# Strand 1 and the helix of a minibinder against an Acyl-CoA thioesterase from Acidobacteriota bacterium

The target was an Acyl-CoA thioesterase from Acidobacteriota bacterium, possibly one domain of it: MDIAPGFRYARQVQFAETDMAGIVHFSVFFRYMEEAEHALWRAAGLTIARPGETTGWPRVATTFDFKAPLRFQDEFVVEVRLGLATRRTLLYEFTLLRDDKVIGAGTVTTAFVSKLPGEPMKALDLPSDVVRRLRDACT

The starting design was a minibinder of 63 residues: DDFLMRVRFRFRYDDEGNLIEALVIDERGRESVYRYRADGTLLSVEGDPSEESAQILFSILAQ

Folding the sequences together gives this model.
């Protein structure tokens, strides 16, 4: 079964990202996912966070499945796809690839919330125009 | 699929948007719950989290 190509974010491992074993520390893979998420937003012509904004996209869940290490100067790609959106949550799916081999895979789930001063944070229905633009950027 | 390890995190927030709880399922499948004060101070850890999962969590939250 073929899957649609995702948004692709190219990256090279930097020295500061490697540990004493010479490999990328496991926590850094979560940073790669965040970078790719933000790159997707920019490619869609959107800004994920602005000062004074009355809404936000807090992360409510994240996962990572590690399969193979990355080493200093390795070149790899983070493929980003949008999974099924519920009415109030957006799922990002990430696959890290080097030379067509899977390095690992992860997910990030975000909610969409109101952040009005002096009021409780409330979950909102996902803005359909934003989700559509993000999904279009993944084709 | 042969994965080296898997970790999972779920986050809960108070009404003001502060992180107050992180549920961690570490690479051995064990659950731990971290609880935080609104200012980010760690209040408690239930369970026996692995060193790897704890380090990953702290890195995620330090951003």
């Amino acid at each position: 079964m073929d899957i649609a190509p995702g948004f692709r974010y190219a990256r090279q491992v930097q020295f500061a990202e490697t540990d004493m074993a010479g490999i990328v520390h496991f926590s850094v893979f979560f940073r790669y996912m965040e970078e790719a998420e933000h790159a997707l937003w920019r490619a869609a012509g959107l800004t994920i966070a602005r000062p004074g904004e009355t809404t936000g996209w807090p992360r409510v869940a994240t996962t990572f499945d590690f399969k193979a290490p990355l080493r200093f100067q390795d070149e790899f790609v983070v493929e980003v796809r949008l999974g099924l959106a519920t009415r109030r949550t957006l799922l990002y799916e990430f696959t890290l690839l080097r030379d067509d081999k899977v390095i690992g895979a992860g997910t990030v789930t975000t909610a969409f919330v109101s952040k009005l001063p002096g009021e409780p944070m409330k979950a909102l229905d996902l803005p359909s125009d934003v989700v559509r633009r993000l999904r279009d950027a993944c084709t | 699929d042969d994965f080296l390890m898997r970790v999972r995190f779920r986050f809960r927030y108070d009404d003001e948007g502060n992180l107050i709880e992180a549920l961690v399922i570490d690479e051995r499948g064990r659950e731990s719950v971290y609880r935080y004060r609104a200012d980010g101070t760690l209040l408690s850890v239930e369970g026996d989290p692995s060193e790897e999962s704890a380090q990953i969590l702290f890195s995620i939250l330090a951003q």

None of the designs described here was made or tested in the laboratory; the structures are computed, and every binding effect is a prediction.

## The loop after strand 1 and the C-terminus

The first design carried Glu16Gln and Gln63Met. It was compared with the parent sequence, meaning the best design to that point, here the starting one. Glu16, in the loop after strand 1, had no lasting contact with the target. Gln63, at the C-terminus, only grazed the target's helical residues Arg31 and Glu34.

Predicted binding was improved, and both substitutions were carried forward. Met63 now lay against the target's Phe30, Arg31 and Glu34, while Gln16 came only lightly near Glu119 and Pro120. A nonpolar methionine probably suits Phe30 better than glutamine does, although the two changes were not separated.

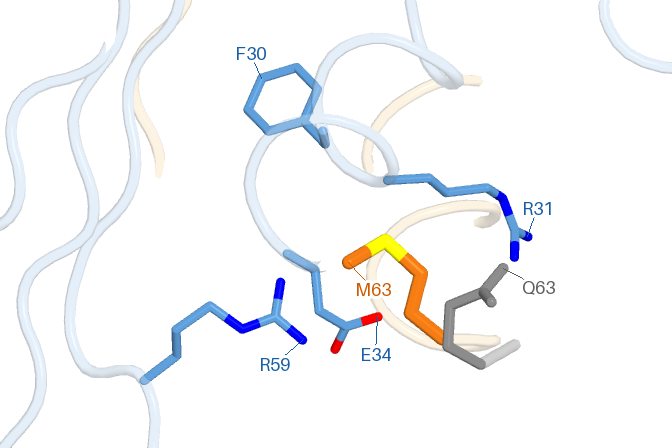
Close-up of Gln63Met, with the old side chain in gray, the new one in orange and the target's Phe30, Arg31, Glu34 and Arg59 in blue. Each close-up shows one of several predicted models, with close polar atoms joined by dashes; the discussion ignores those that don't recur across predictions.

## Strand 1 along target residues 60 to 65

The next design combined Arg6Thr with Asp14Ala. Arg6, on strand 1, formed a salt bridge with the target's Asp65; Asp14, in the following loop, made slight contact with Met121.

Predicted binding was unchanged, so the parent sequence was retained. Thr6 replaced the salt bridge with a hydrogen bond to Asp65, and Ala14 touched Met121 as lightly as before. A neutral polar side chain can apparently still satisfy Asp65.

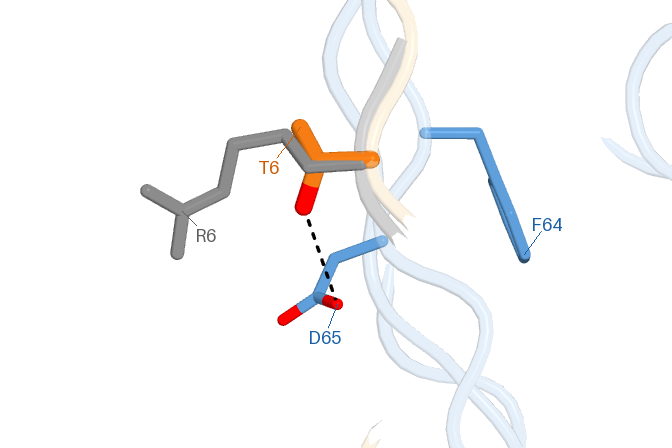
Close-up of Arg6Thr beside the target's Phe64 and Asp65.

Phe9Leu and Arg10Ser were then introduced together. Phe9 lay against the target's Phe30 and Thr62 and shared a backbone hydrogen bond with Thr62. Its neighbor Arg10 had only slight contact with Val60 and Ala61.

Predicted binding was reduced, and the parent sequence stood. Both new residues kept the contacts of the old ones; elsewhere, the binder's Leu4 gained contact with Phe66 and Glu52 lost Phe26. The contact pattern explains little, but leucine's lack of an aromatic ring opposite Phe30 may have contributed.

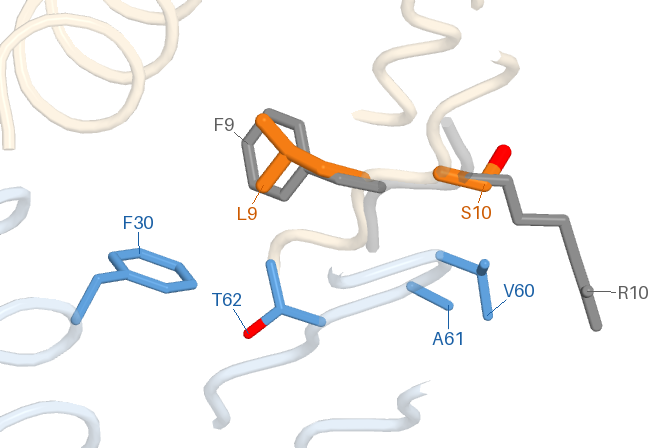
Close-up of Phe9Leu and Arg10Ser beside the target's Phe30, Val60, Ala61 and Thr62.

Another design paired Arg10Leu with Phe11Glu. In the parent sequence, Phe11 rested on the target's Val60 and Thr62 and paired with Val60 through the backbone, while Arg10 touched Val60 and Ala61 lightly.

Predicted binding was greatly reduced, and neither substitution was kept. The new complex could not be modelled reliably, so its contacts cannot be read. A charged glutamate is, however, a poor chemical match for the nonpolar Val60 that Phe11 had covered.

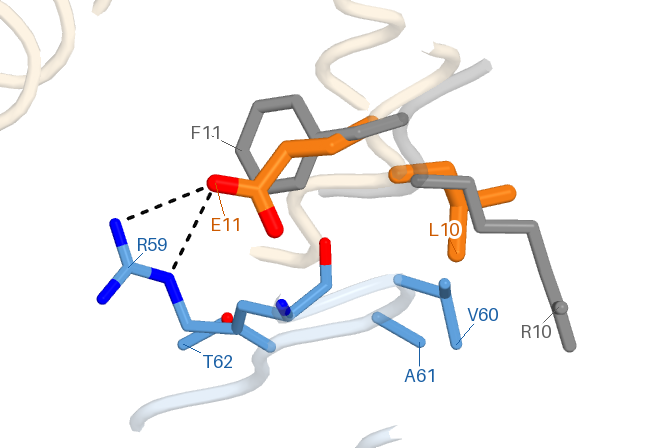
Close-up of Phe11Glu and Arg10Leu beside the target's Arg59, Val60, Ala61 and Thr62.

## The N-terminal loop, strand 1 and the end of the helix

Phe3Arg was tested with Phe9Gln. Phe3, in the N-terminal loop, lay against the target's Phe66 and Lys67; Phe9 occupied its place beside Phe30 and Thr62.

The result was a large predicted loss of binding, and the parent sequence remained. Arg3 retained only slight contact with Phe66. Gln9 kept its backbone hydrogen bond with Thr62 but lost its side-chain contacts, and Met63 came away from Phe30 and Arg31. Replacing two aromatic side chains with polar ones probably cost nonpolar contact, though the share of each is unknown.

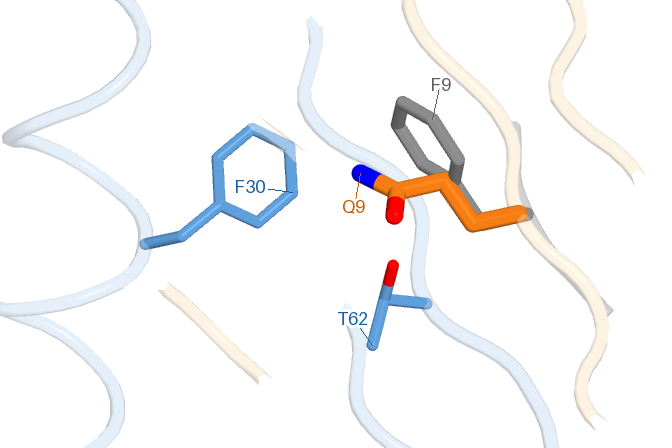
Close-up of Phe9Gln beside the target's Phe30 and Thr62.

Position 3 changed again in Phe3Lys, this time with Ile60Thr. Ile60, near the end of the binder's helix, sat against the target's Phe30, and Phe3 again covered Phe66 and Lys67.

Predicted binding was greatly reduced, leaving the parent sequence in place. No dependable model of the new contacts was obtained. Lysine would place a positive charge near the target's Lys67, which may be unfavorable, but the effect of Ile60Thr cannot be separated from it.

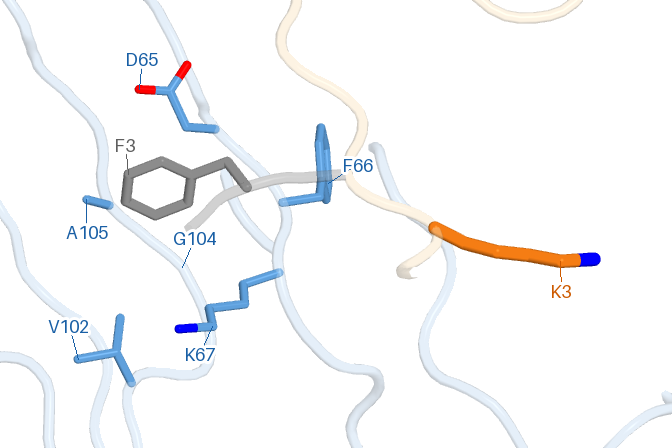
Close-up of Phe3Lys, laid onto the earlier design's pose, beside the target's Asp65, Phe66, Lys67, Val102, Gly104 and Ala105.

## Strand 1 beside Phe26, Phe30 and Phe66

Met5Phe and Val7Phe enlarged two strand 1 residues at once. Met5 lay against the target's Phe26 and Phe66, with a backbone hydrogen bond to Phe66. Val7 contacted Phe30 and paired through its backbone with Phe64.

Predicted binding fell greatly, and the pair was dropped. Phe5 touched Phe66 and Lys67 only lightly, and the backbone pairing of position 7 moved from Phe64 to Phe66. Glu52 lost Phe26 and Met63 lost Phe30. The added bulk may have been too much for this stretch.

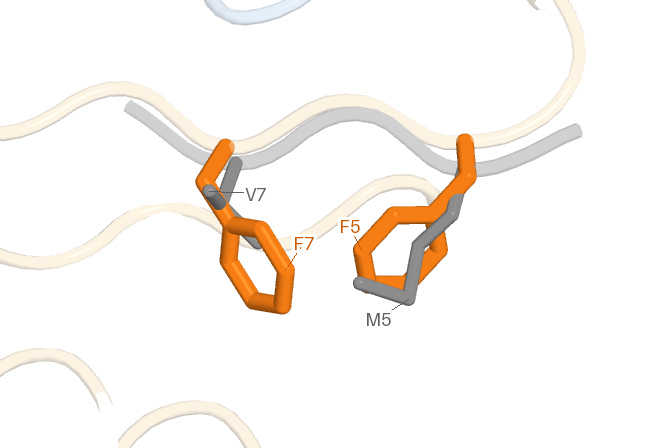
Close-up of Val7Phe and Met5Phe with the old binder laid onto the new pose, where no target residue is close enough to be drawn.

Val7Ile was next combined with Tyr13Phe. Val7 held the contacts just described. Tyr13, farther along strand 1, lay against the target's Pro58 and Met121, and its side chain made a hydrogen bond to the backbone of Arg59.

Predicted binding was again greatly reduced, so the parent sequence stayed. The new interface could not be placed with confidence. Phenylalanine lacks tyrosine's hydroxyl and cannot make that side-chain hydrogen bond, a plausible source of the loss.

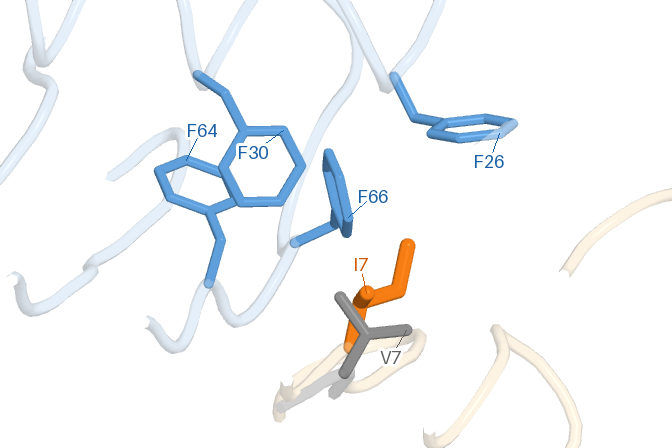
Close-up of Val7Ile beside the target's Phe26, Phe30, Phe64 and Phe66.

Met5Phe and Val7Ile were then brought together, at the same two positions beside Phe26, Phe30 and Phe66.

Predicted binding was unchanged, and the parent sequence was kept. Phe5 reproduced all of methionine's contacts; Ile7 kept the backbone hydrogen bond with Phe64 but touched Phe66 instead of Phe30. Since Met5Phe was also present in the Val7Phe design, the contrast points to phenylalanine at position 7 as the harmful change there. Likewise, it shifts suspicion in the previous design from Val7Ile to Tyr13Phe.

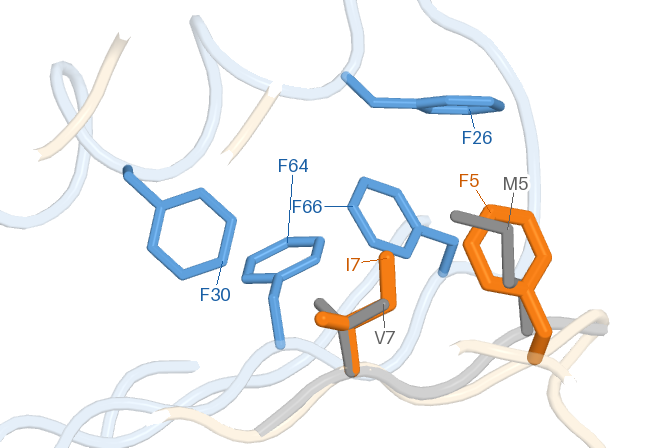
Close-up of Met5Phe and Val7Ile beside the target's Phe26, Phe30, Phe64 and Phe66.

## Charged positions near Asp65, Thr63 and Phe26

Arg6Asp reversed the charge at the salt bridge with the target's Asp65. It was accompanied by Gln55Asn on the helix, where Gln55 had made slight contact with Ser27.

Predicted binding was greatly reduced, and the parent sequence was retained. The model did not settle the new contacts. Repulsion between Asp6 and the target's Asp65 is the likely cause.

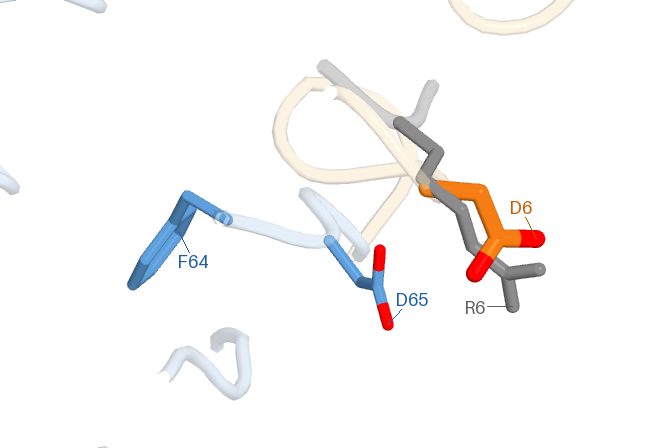
Close-up of Arg6Asp, laid onto the earlier design's pose, beside the target's Phe64 and Asp65.

Arg8Gly and Asp15Phe followed. Arg8 lay against the target's Thr63, while Asp15, in the loop, contacted Pro120 and formed a backbone hydrogen bond with Met121.

Predicted binding dropped greatly, and neither change was adopted. Phe15 preserved both contacts of Asp15, whereas Gly8 only brushed Thr62 and Thr63. Loss of the side chain at position 8 may therefore matter, but the pair was not separated.

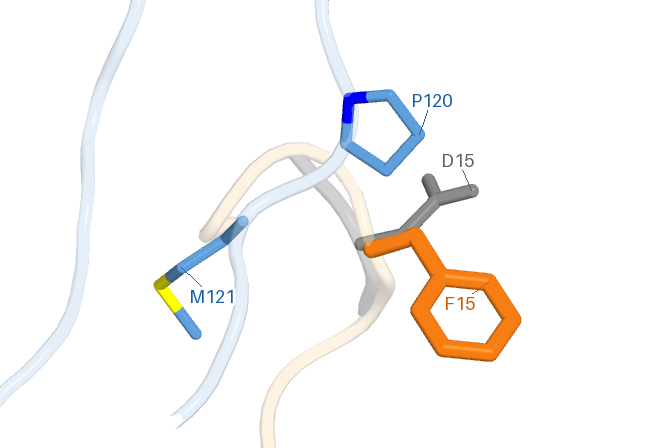
Close-up of Asp15Phe beside the target's Pro120 and Met121.

Arg8Glu and Glu52Arg together exchanged the charges of a strand residue and a helix residue. Arg8 contacted the target's Thr63, and Glu52 contacted Phe26.

Predicted binding was improved, and this design became the new parent sequence. Both new residues kept the contacts of the old ones, while Arg6 gained Thr63 and Val7 gained Phe66. These added contacts may account for the gain, but neither substitution can be credited alone.

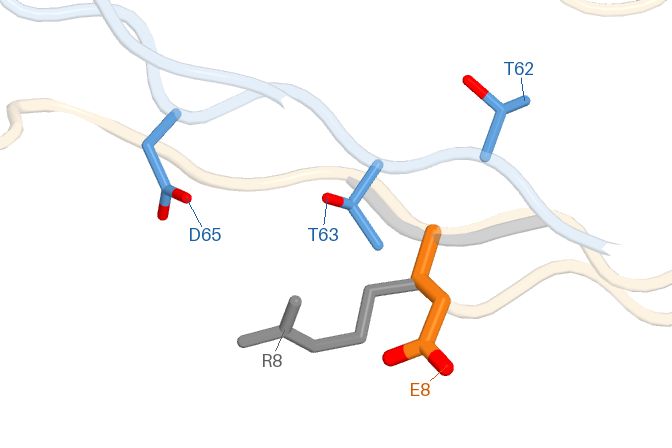
Close-up of Arg8Glu beside the target's Thr62, Thr63 and Asp65.

## Strand 4, the helix and position 5

Leu43Ile, on strand 4, was joined with Phe58Gln on the helix. Neither original residue had a lasting contact with the target.

Predicted binding was unchanged, and the parent sequence was retained. The new residues also stayed clear of the target, which fits the result, although Val7 lost Phe66 and Phe11 lost Thr62.

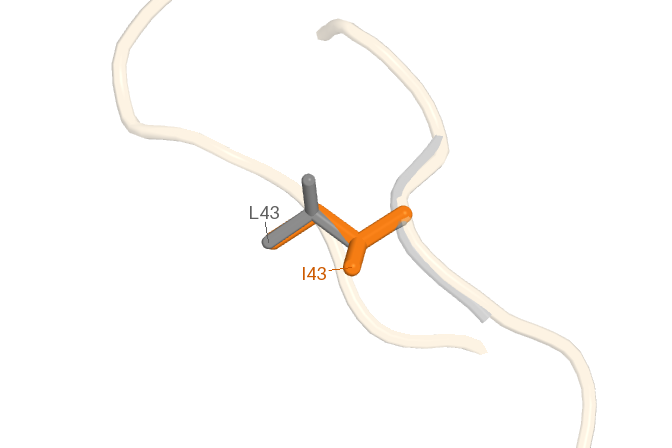
Close-up of Leu43Ile, where no target residue is close enough to be drawn.

Leu43Ile recurred with Met5Tyr, which altered the residue resting on the target's Phe26 and Phe66.

Predicted binding was once more unchanged, and nothing was carried forward. Tyr5 kept its backbone hydrogen bond and side-chain contact with Phe66 but lost Phe26; Val7 also lost Phe66. An aromatic residue with a hydroxyl seems tolerable beside Phe66.

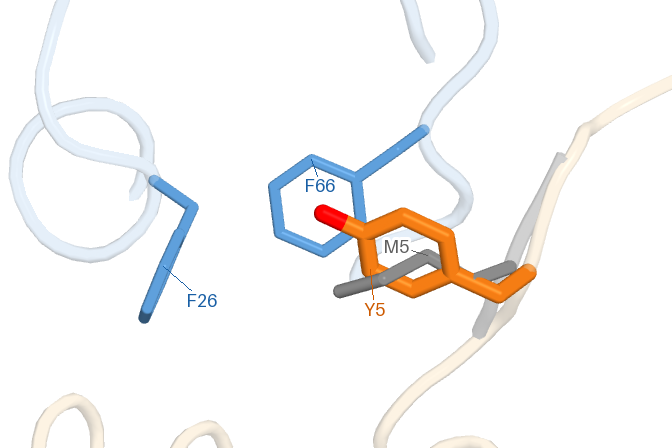
Close-up of Met5Tyr beside the target's Phe26 and Phe66.

## Strand 1, the N-terminal loop and the helix beside Phe26

Tyr13Phe returned, now with Ile56Leu. Tyr13 still held the backbone of the target's Arg59, and Ile56, on the helix, lay against Phe26, Ser27 and Phe30.

Predicted binding was greatly reduced, and the parent sequence stood. Phe13 had only slight contact with Pro58, Arg59 and Met121; Leu56 lost Phe30. Arg6 also lost Thr63 and its salt bridge with Asp65. The missing tyrosine hydroxyl again offers a likely explanation, but Ile56Leu may have contributed.

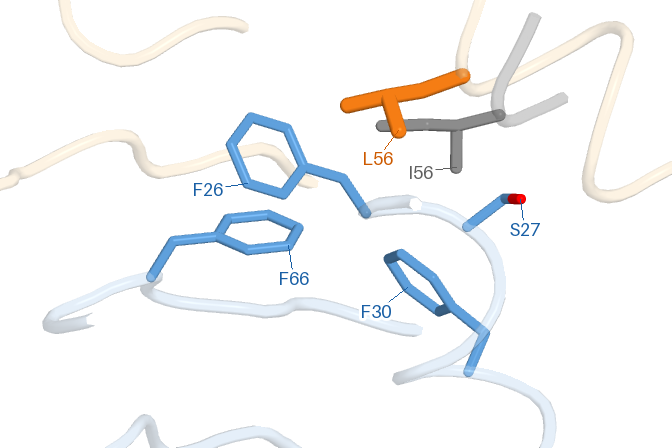
Close-up of Ile56Leu beside the target's Phe26, Ser27, Phe30 and Phe66.

Phe3Tyr was paired with Ile56His. In this parent sequence, Phe3 contacted the target's Asp65, Lys67 and Ala105, while Ile56 covered Phe26, Ser27 and Phe30.

A large predicted loss of binding followed, and both were rejected. Tyr3 moved onto Phe66 and Lys67, His56 lost Phe30, and Arg52 lost Phe26. Histidine's polarity may suit this aromatic patch poorly, though Phe3Tyr could share the cost.

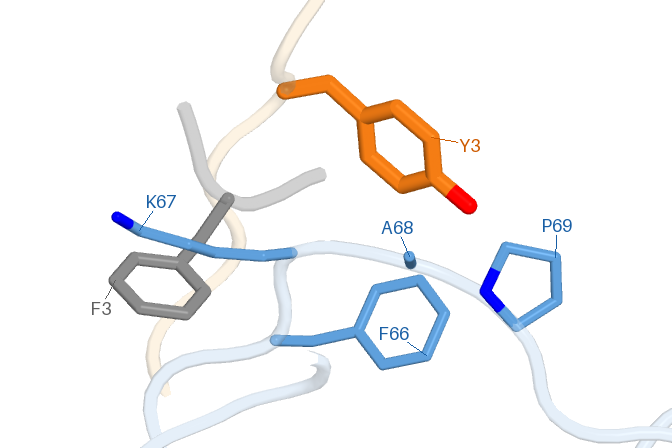
Close-up of Phe3Tyr, with the old binder laid onto the new pose, beside the target's Phe66, Lys67, Ala68 and Pro69.

Arg6Asp was examined again, with Ile56Val. Arg6 now contacted the target's Thr63 as well as holding its salt bridge with Asp65.

Predicted binding was greatly reduced, and the parent sequence was unchanged. Asp6 sat near the like-charged Asp65, though it formed a salt bridge with Lys67 and a backbone hydrogen bond with Phe66. Val56 retained only Phe26. Charge repulsion at Asp65 probably outweighed the new salt bridge, with an uncertain contribution from Ile56Val.

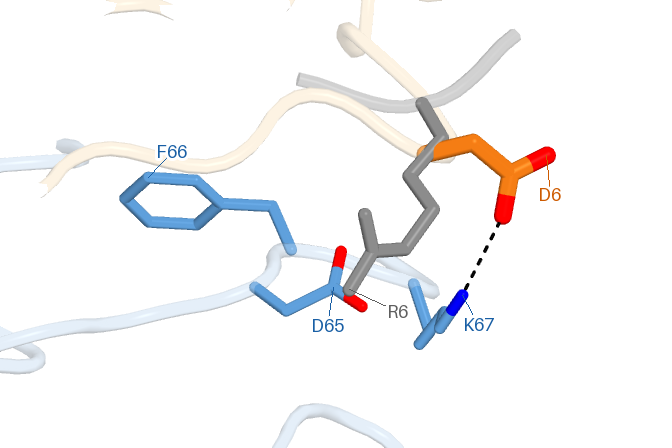
Close-up of Arg6Asp, with the old binder laid onto the new pose, beside the target's Asp65, Phe66 and Lys67.

## The complete interface

The best design overall combined Glu16Gln, Gln63Met, Arg8Glu and Glu52Arg, and its predicted binding was greatly improved over the starting design: DDFLMRVEFRFRYDDQGNLIEALVIDERGRESVYRYRADGTLLSVEGDPSERSAQILFSILAM

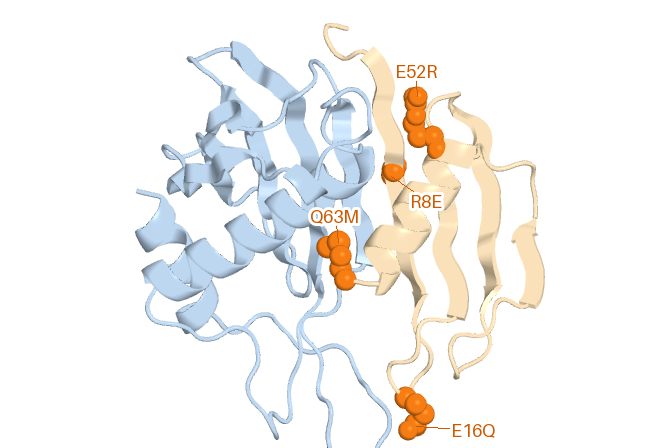
The whole complex, with the target in pale blue, the binder in pale orange and the side chains that differ from the starting design as orange spheres.

## What this target wants from a binder

The predictions favor a binder strand that pairs with target residues 60 to 66, supported by a helix against Phe26 and Phe30. Along the strand, they favor aromatic residues at positions 9 and 11, although every change there was made alongside another. Position 5 accepts methionine, phenylalanine or tyrosine. Position 7 accepts valine or isoleucine, while phenylalanine appears too large.

Position 6 should complement the target's Asp65: arginine and threonine are both predicted to serve, whereas aspartate is best avoided. Tyrosine is favored at position 13, where its side chain reaches the backbone of Arg59. Position 8 can carry glutamate, at least with Arg52, but glycine there coincided with a large predicted loss.

Phenylalanine at position 3 and isoleucine at positions 56 and 60 are the safer choices, since every design that altered them was predicted to bind far worse, always with a second change present. Methionine at position 63 offers nonpolar contact with Phe30. Positions 43 and 58, away from the target, appear tolerant of the changes tried.